Target, an HPr family phosphocarrier protein from Lachnospiraceae: MRKEVKVSLGCKSQIVQFINMNSKSSCEIDVQDGHSYIDGKSIVGLLSLNLFKPLDVTVIGDDKKITDLIDSYGSHQLLIG

Starting antibody Fv: VH: QVQLQESGPGLVKPSETLSLTCTVSGFSANEHFLHWVRQAPGKGLEWLGVIFGDIFTIYNTPFTSRLTISVDTSKNQFSLKLSSVTAADTAVYYCARTNENGMPHWGQGTLVTVSS VL: EIVLTQSPDFQSVTPKEKVTITCRASQSINSYLHWYQQKPDQSPKLLIKHASTLVSGIPSRFSGSGSGTDFTLTINSLEAEDAATYYCQQTHSSLLTFGQGTKLEIK

Folding the sequences together gives this model.
């Protein structure tokens, strides 16, 4: 199962929160800025993307685990649209 | 409550180093993407570069050899140094904070004149 | 480098008229284009983000449209206070760029 969301990472604390939530999840997370994609659990990869625009995030895993992770994104105010 | 304020000398001699500081409040300078933008008299806006804490700095291509941007977290400031200045570097210099939706926060700007 | 070309460079306009300013990108920037207003001796002010989203506190006579390479800023029923220079800016690339500006002057 997979779901796609848009995420805003506008400061250092949001980047750290995103990586921490992703690292605690068993889901696979792919992040892309429209040109490059990286593993959503990799801080080095994430910092190589263009963070001046929304990022496209694909979450892959069990339905409940996907829902839990996306709900965490929402509660940390990372979701757009 | 987010505020940015440029400071530095208004006059710099040719061949010397232009040095400016932006003092920020309402947020930590180490936490956000912070930019320098300049505007020569009667001309348009020119993006100079961005700093993100102690993690990275990106400079606009024409300035890679002359420009240094740095942050001082203890003073909640970030700074610009532009070496080997000429009259072409005369401009109003702005500091700004960006996010994914452009640059919503700007300083008031400071004029720097490069003259003998 | 992504070049943004604005048109016109300058326009003398009459109050109450509709004004249209264009910004053309040298490559597709999706909708990651922002519009700024700058009055004399002032810093730029963000008007429109993400091509078409009006920033809170900006008068509704301002609107934006477009995606890809062609973008438009529209002022419906121009007011005297709208005399200013307008800039587009893209954030599609990490090397940020501005258009050259469009100056609006009141007749």
């Amino acid at each position: 199962m997979r779901k796609e969301v848009k995420v805003s990472l506008g400061c250092k604390s949001q980047i750290v929160q995103f990586i921490n939530m992703n690292s605690k999840s068993s889901c696979e997370i792919d992040v892309q800025d429209g040109h490059s994609y990286i593993d959503g659990k990799s801080i080095v990869g994430l910092l190589s993307l263009n963070l001046f625009k929304p990022l496209d995030v694909t979450v892959i895993g069990d339905d409940k685990k996907i829902t839990d992770l996306i709900d965490s994104y929402g509660s940390h105010q990372l979701l757009i649209g | 409550q987010v505020q940015l304020q440029e400071s530095g000398p208004g006059l710099v001699k040719p061949s010397e180093t232009l040095s400016l500081t932006c003092t920020v409040s309402g947020f930590s300078a180490n936490e956000h993407f912070l930019h320098w933008v300049r505007q020569a008299p009667g001309k348009g806006l020119e993006w100079l570069g961005v700093i993100f804490g102690d993690i990275f700095t990106i400079y606009n291509t024409p300035f890679t050899s002359r420009l240094t941007i740095s942050v001082d977290t203890s003073k909640n400031q970030f700074s610009l140094k532009l070496s080997s200045v000429t009259a072409a570097d005369t401009a109003v210099y702005y500091c700004a904070r960006t996010n994914e939706n452009g640059m919503p926060h700007w300083g008031q700007g400071t004029l720097v004149t490069v003259s003998s | 480098e992504i070049v943004l070309t604005q048109s016109p460079d300058f326009q003398s306009v009459t109050p109450k008229e509709k004004v249209t300013i264009t910004c053309r990108a040298s490559q597709s920037i999706n909708s990651y284009l922002h519009w700024y207003q700058q009055k004399p001796d002032q810093s730029p002010k963000l008007l429109i983000k993400h091509a078409s989203t009006l920033v809170s506190g900006i008068p509704s006579r301002f609107s934006g449209s477009g995606s890809g390479t062609d973008f438009t800023l529209t002022i419906n029923s121009l007011e005297a206070e709208d005399a200013a220079t307008y800039y587009c800016q893209q954030t599609h690339s990490s090397l940020l760029t501005f258009g050259q500006g469009t100056k609006l002057e009141i007749k």

The site comprised two neighbouring stretches of the target. One ran from strand residue Ser8 through a loop to the helical Lys12, Ser13 and Ile15, and was met by the heavy chain. The other, the loop from Asn50 to Pro54, presented Phe52 to both chains, with Lys53 beside it.

Binder residues carry the prefix H: or L: for the heavy or light chain, target residues have no prefix, and numbering is sequential along each chain. All structures and binding outcomes described here came from computation, not from experiment. Each variant was compared with the parent, the best design up to that point.

## Trial 1: L:His92

Changing L:histidine 92 to glutamate raised predicted affinity. In CDR-L3, the histidine had hydrogen-bonded to Lys53 and rested against target His35. Glutamate formed a salt bridge with the lysine and a hydrogen bond with His35, while keeping the backbone bond to Asn50. Charge pairing probably explained the gain, and this variant became the parent.

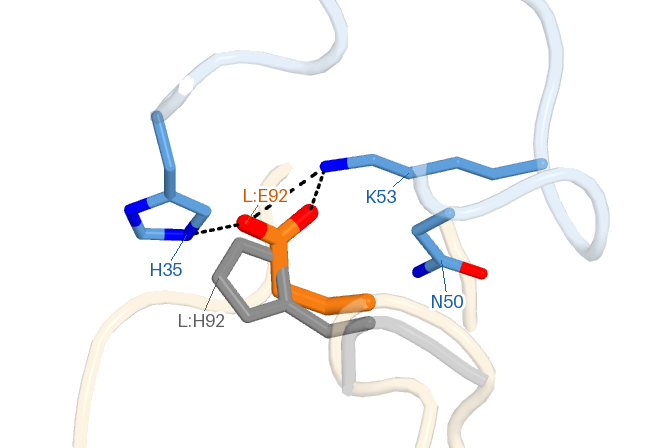
L:histidine 92 (gray) to glutamate (orange), with target His35, Asn50 and Lys53 in blue. These views use one predicted model apiece and draw its polar contacts as dashes; the text counts only contacts that most of the models share.

## Trial 2: L:Tyr32 and L:Glu92

With L:tyrosine 32 to phenylalanine and L:glutamate 92 to arginine, predicted binding was far weaker. The variant could not be placed reliably on the target, so its contacts were unknown. Both original residues had touched Lys53, which arginine might repel, but the loss of the tyrosine hydroxyl could also have contributed.

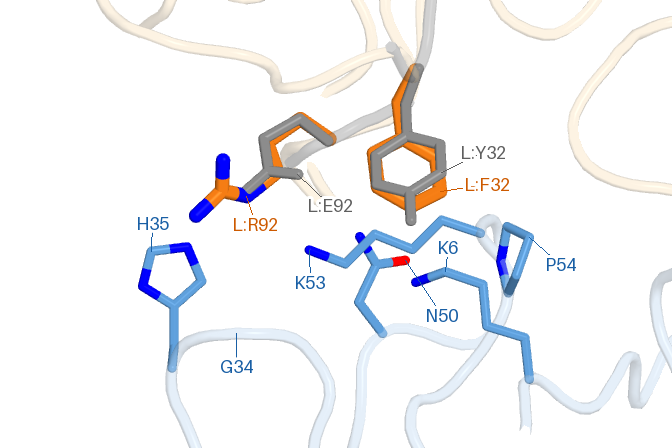
L:tyrosine 32 to phenylalanine and L:glutamate 92 to arginine, overlaid on the parent's pose near target His35, Lys53 and Pro54.

## Trial 3: H:Asn99

The substitution of H:asparagine 99 to aspartate was predicted to be neutral. Either residue at this CDR-H3 position only grazed Gly10 and target Phe52, so the added charge apparently found no partner. The parent was retained.

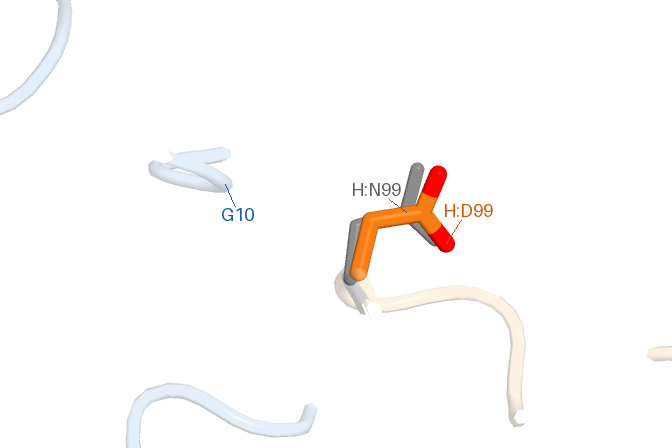
H:asparagine 99 to aspartate, beside target Gly10.

## Trial 4: H:Glu100

Predicted affinity was essentially unchanged by H:glutamate 100 to methionine, which was not carried forward. Methionine gave up the hydrogen bond to Ser8 and contacts with Pro54 and Ile80, but lay against target Ser8, Leu9, Phe52 and Lys53. New nonpolar packing may have offset the lost bond.

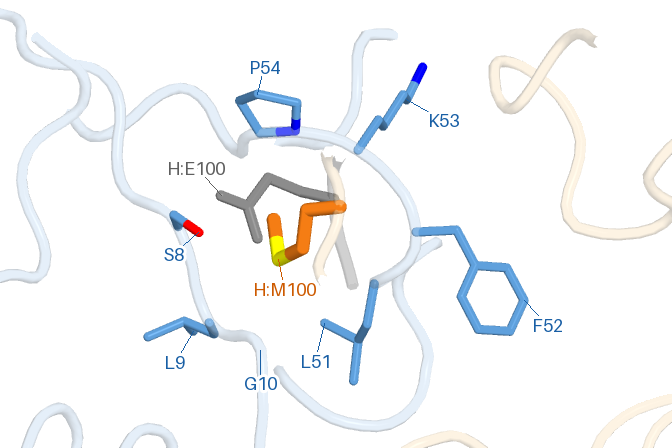
H:glutamate 100 to methionine, among target Ser8, Leu9, Phe52 and Lys53.

## Trial 5: H:Asn30 and H:Ile55

The variant combining H:asparagine 30 to aspartate with H:isoleucine 55 to leucine was predicted to bind more tightly, and became the parent. In CDR-H1, aspartate replaced hydrogen bonds to Lys12 with a salt bridge. In CDR-H2, leucine packed against Leu47, whereas isoleucine had leaned on Lys12. The charge pair, the hydrophobic contact or both could have been responsible.

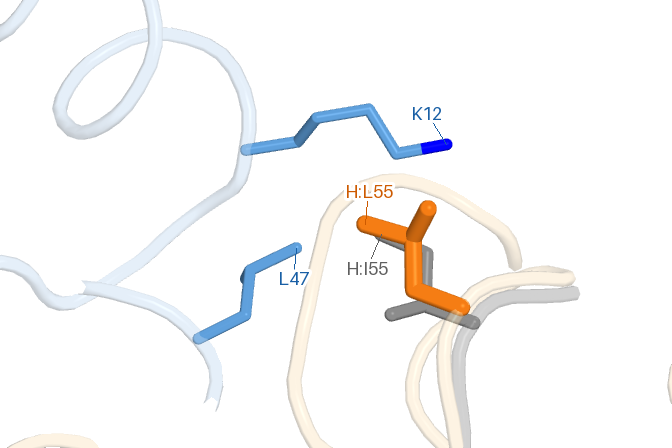
H:isoleucine 55 to leucine, with target Lys12 and Leu47.

## Trial 6: L:Thr91 and L:Glu92

After L:threonine 91 to leucine and L:glutamate 92 to tyrosine, predicted affinity fell. Both backbone bonds to Asn50 survived. Leucine still touched target Phe52 but had no hydroxyl to bond with its backbone, and tyrosine could not form the Lys53 salt bridge. This edge of the site seemed to prefer polar interactions to added bulk.

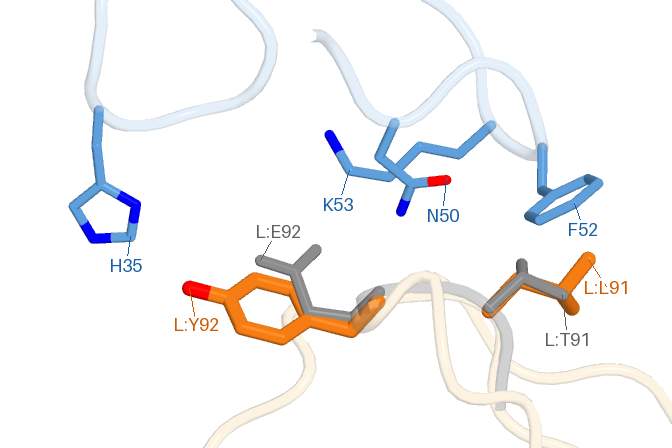
L:threonine 91 to leucine and L:glutamate 92 to tyrosine, facing target Asn50, Phe52 and Lys53.

## Trial 7: H:Phe56 and H:Asn99

Together, H:phenylalanine 56 to valine and H:asparagine 99 to valine were predicted to be deleterious. H:Val56 and H:Phe52 gained packing against Leu47, but H:Val99 made no lasting target contact. Meanwhile H:Phe33 lost Gly10, and H:Glu100 lost its Ser8 hydrogen bond and Lys53 packing. These indirect losses may have outweighed the gains.

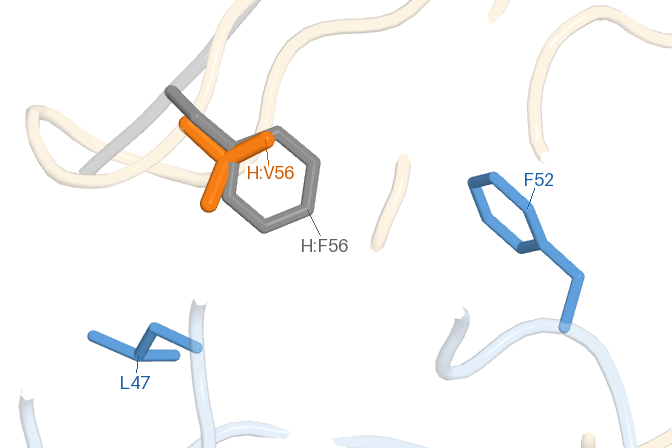
H:phenylalanine 56 to valine, near target Leu47 and Phe52.

## Trial 8: H:Glu31

Changing H:glutamate 31 to tryptophan made predicted binding much weaker. Glutamate had hydrogen-bonded to both the side chain and backbone of Ser13. Tryptophan kept the main-chain bond to Lys12 but lost both Ser13 bonds and the contact with Cys11. An indole lacks the acceptor oxygens of a carboxylate, which probably made it a poor match for the start of this helix.

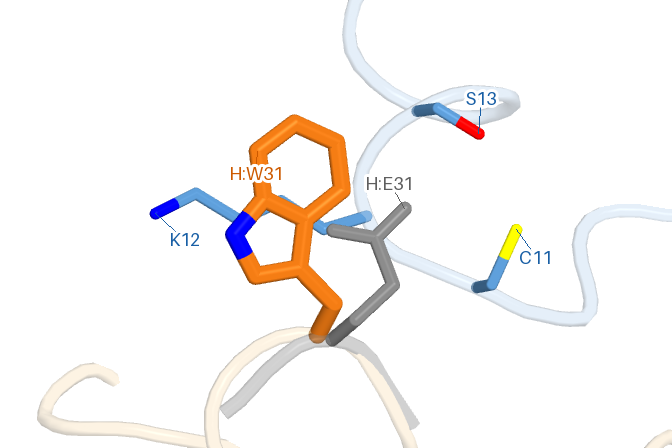
H:glutamate 31 to tryptophan, against target Cys11, Lys12 and Ser13.

## Trial 9: H:His32 and H:Asn99

When H:histidine 32 to asparagine accompanied H:asparagine 99 to lysine, predicted affinity fell sharply. Lysine reached Gly10, but the smaller H:Asn32 only brushed Cys11, where histidine had packed. Neighbouring H:Glu31 lost its Cys11 contact and one Ser13 hydrogen bond, and H:Glu100 no longer packed against Ser8. The pair appeared to loosen the fit along this whole stretch.

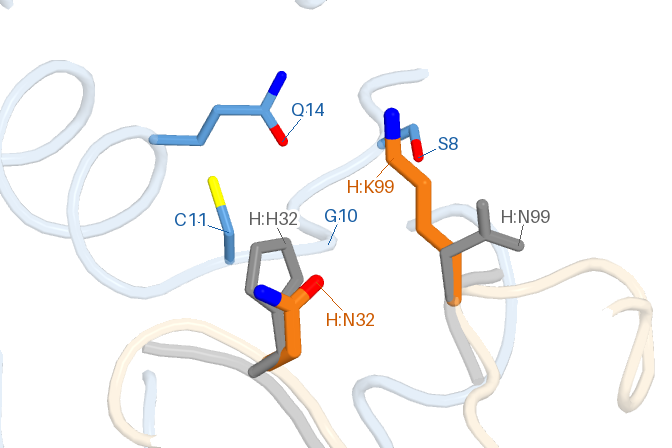
H:histidine 32 to asparagine and H:asparagine 99 to lysine, near target Ser8, Gly10 and Cys11.

## Trial 10: H:Phe52 and H:Thr98

With H:phenylalanine 52 to leucine and H:threonine 98 to glycine, predicted binding was far stronger, and both were carried forward. Their own contacts did not explain this: leucine kept Lys12 but lost Cys11 and Ile15, and position 98 remained marginal.

Elsewhere, H:Phe56 settled against Leu47 and Leu51, and H:Asn99 gained a hydrogen bond to the Gly10 backbone, although H:Glu31, H:His32 and L:His50 lost some packing. Smaller side chains may have let CDR-H2 and CDR-H3 sit more favourably, but neither substitution was tested alone.

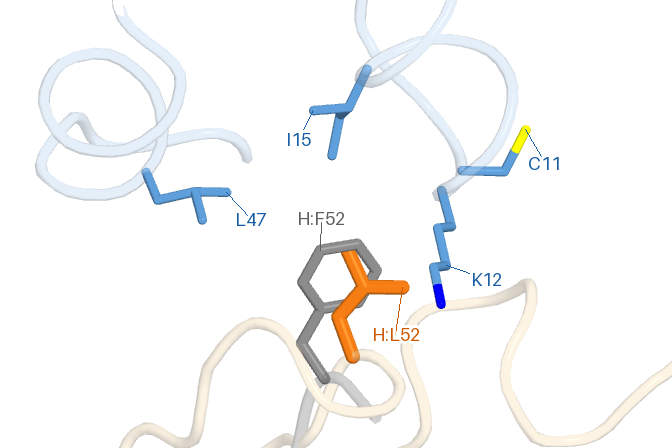
H:phenylalanine 52 to leucine, with target Cys11, Lys12, Ile15 and Leu47.

## Trial 11: H:Glu100 and L:Thr91

A variant carrying H:glutamate 100 to proline and L:threonine 91 to glycine was predicted to bind more weakly. Proline lost Ser8, glycine lost both packing and hydrogen bonding with target Phe52, and H:Asn99 disengaged from Gly10. Since methionine had shed the Ser8 bond without penalty, the missing threonine side chain or proline's constraint on the loop seemed likelier causes.

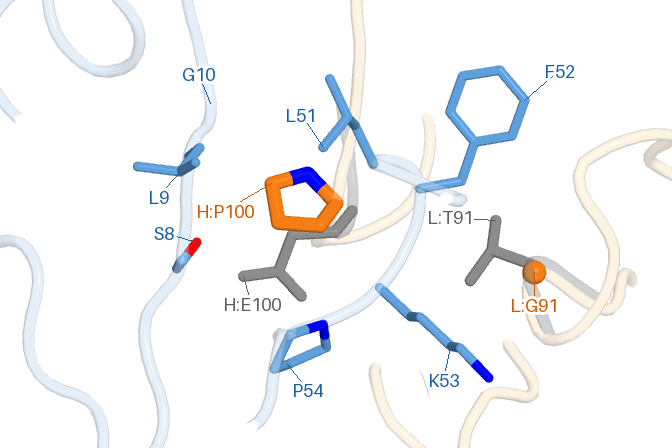
H:glutamate 100 to proline and L:threonine 91 to glycine, around target Ser8, Gly10, Phe52 and Lys53.

## Trial 12: H:Phe33 and L:Leu96

Pairing H:phenylalanine 33 to isoleucine with L:leucine 96 to methionine was predicted to be strongly deleterious. The aromatic ring had spanned target Gly10, Leu51 and Phe52, whereas isoleucine reached only the last. Methionine preserved contact with target Phe52, but H:His35 lost it, and the H:Asn99 bond to Gly10 disappeared. A broad ring may have been needed to bridge the two target loops.

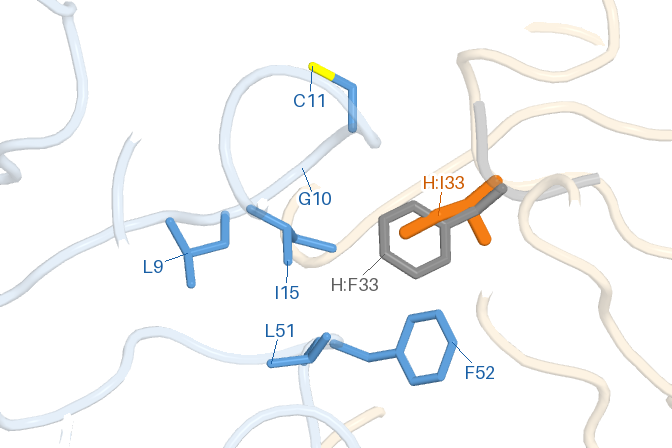
H:phenylalanine 33 to isoleucine, beside target Gly10, Leu51 and Phe52.

## Trial 13: H:Phe33 and L:Glu92

The substitutions H:phenylalanine 33 to lysine and L:glutamate 92 to serine lowered predicted affinity. Lysine lay along target Leu51 and Phe52 and bonded to the Leu51 backbone, yet both it and H:Asn99 were out of contact with Gly10. Serine kept only the backbone bond to Asn50. Losing the Lys53 salt bridge and placing a charge in nonpolar surroundings were both plausible costs.

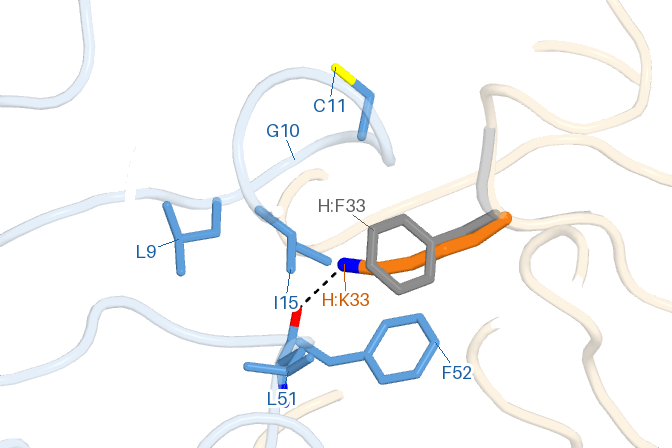
H:phenylalanine 33 to lysine, beside target Gly10, Leu51 and Phe52.

## Trial 14: H:Asn99 and L:Leu96

Following H:asparagine 99 to methionine and L:leucine 96 to phenylalanine, predicted affinity fell steeply. Methionine could not hydrogen-bond to the Gly10 backbone as asparagine had. Both new residues touched target Phe52, as did H:Phe56 and L:Ser94, but H:His35 lost that contact and L:Thr91 lost its Asn50 bond. The extra bulk may have crowded an already filled pocket.

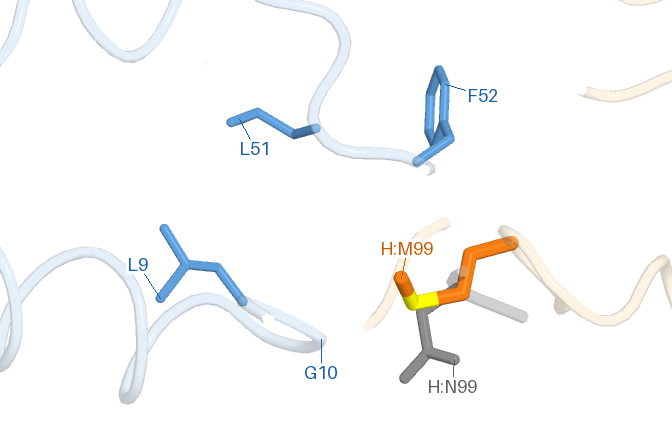
H:asparagine 99 to methionine, with target Gly10 and Phe52.

## Trial 15: H:Glu31 and L:Ser93

Combining H:glutamate 31 to asparagine with L:serine 93 to threonine left predicted binding about the same, and the parent stood. Asparagine retained both Ser13 hydrogen bonds and added one to the Lys12 backbone, suggesting that hydrogen bonding mattered more here than charge. The light-chain position stayed at the fringe of Asn50.

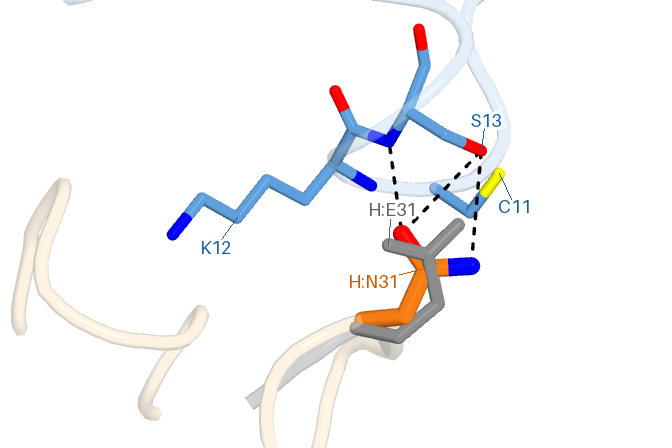
H:glutamate 31 to asparagine, against target Cys11, Lys12 and Ser13.

## Trial 16: H:Glu31 and H:Leu52

With H:glutamate 31 to histidine and H:leucine 52 to tyrosine, the Fv was predicted to bind far more weakly. No dependable model of the complex emerged. Histidine may have disrupted the Ser13 bonds, or tyrosine may have restored unhelpful bulk near Lys12, but both explanations remained conjecture.

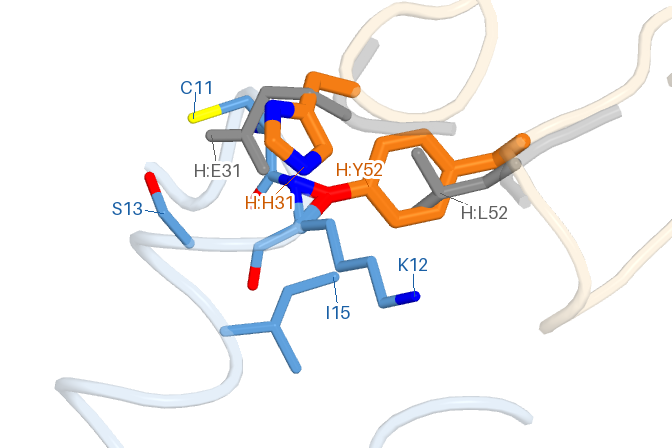
H:glutamate 31 to histidine and H:leucine 52 to tyrosine, overlaid on the parent's pose near target Lys12, Ser13 and Ile15.

## Trial 17: H:Asp54 and L:Thr91

The pair H:aspartate 54 to asparagine and L:threonine 91 to serine was predicted to be neutral and was not adopted. Serine, which also bears a hydroxyl, reproduced threonine's contacts with Asn50 and target Phe52. Asparagine exchanged a salt bridge to Lys12 for a hydrogen bond, perhaps tolerated because H:Asp30 still paired with that lysine.

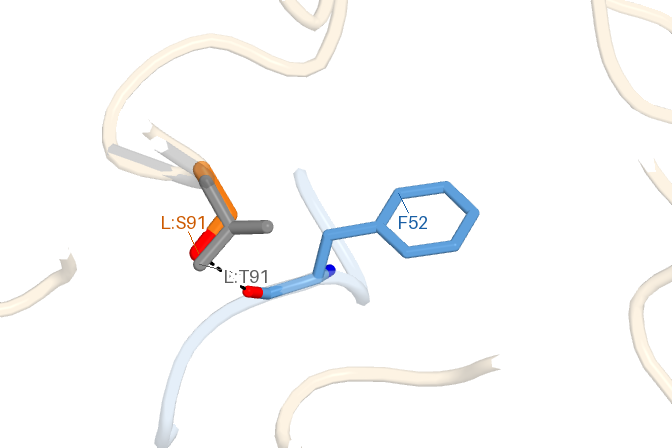
L:threonine 91 to serine, next to target Phe52.

## Trial 18: H:Glu100

Changing H:glutamate 100 to lysine caused a large fall in predicted affinity. Lysine touched Ser8, target Phe52 and Pro54, but lost the Ser8 hydrogen bond and Lys53 packing. Contacts elsewhere with Gly10, Leu47 and Asn50 also lapsed. Because uncharged methionine had been tolerated in an earlier parent, repulsion from Lys53 was a likelier cause than the missing bond.

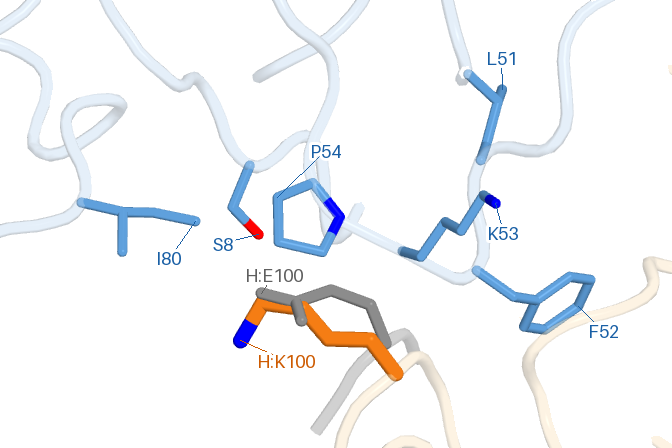
H:glutamate 100 to lysine, among target Ser8, Phe52, Lys53 and Pro54.

## The resulting design and its interface

The best design was that of trial 10, which had a confidently modelled interface and was predicted to bind far more tightly than the starting Fv. It carried L:Glu92, H:Asp30, H:Leu55, H:Leu52 and H:Gly98.

Final sequence: VH: QVQLQESGPGLVKPSETLSLTCTVSGFSADEHFLHWVRQAPGKGLEWLGVILGDLFTIYNTPFTSRLTISVDTSKNQFSLKLSSVTAADTAVYYCARGNENGMPHWGQGTLVTVSS VL: EIVLTQSPDFQSVTPKEKVTITCRASQSINSYLHWYQQKPDQSPKLLIKHASTLVSGIPSRFSGSGSGTDFTLTINSLEAEDAATYYCQQTESSLLTFGQGTKLEIK

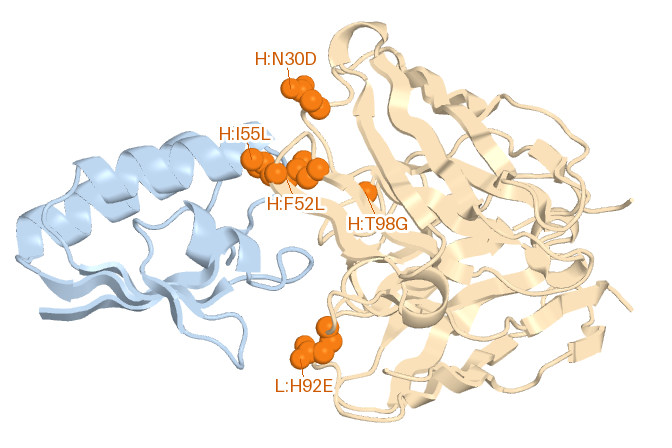
The final complex, with the target pale blue, the binder pale orange and side chains that differ from the start as orange spheres.

The predictions favoured a hydrophobic centre flanked by acidic groups. Target Phe52 was enclosed by H:Phe33, H:His35, H:Val50 and L:Leu96, while H:Leu55 and H:Phe56 covered the patch formed by Leu47 and Leu51. On the flanks, L:Glu92 paired with Lys53, and H:Asp30 and H:Asp54 with Lys12, although an amide appeared sufficient at H:54. Hydrogen bonding was best served by glutamate or asparagine at H:31, a small hydroxyl side chain at L:91 and asparagine at H:99. Leucine at H:52 and glycine at H:98 were favoured as a pair.

The predictions argued most directly against tryptophan at H:31 and a positive charge at H:100. Paired substitutions also suggested keeping the ring at H:33 and the acid at L:92, and avoiding extra bulk around target Phe52.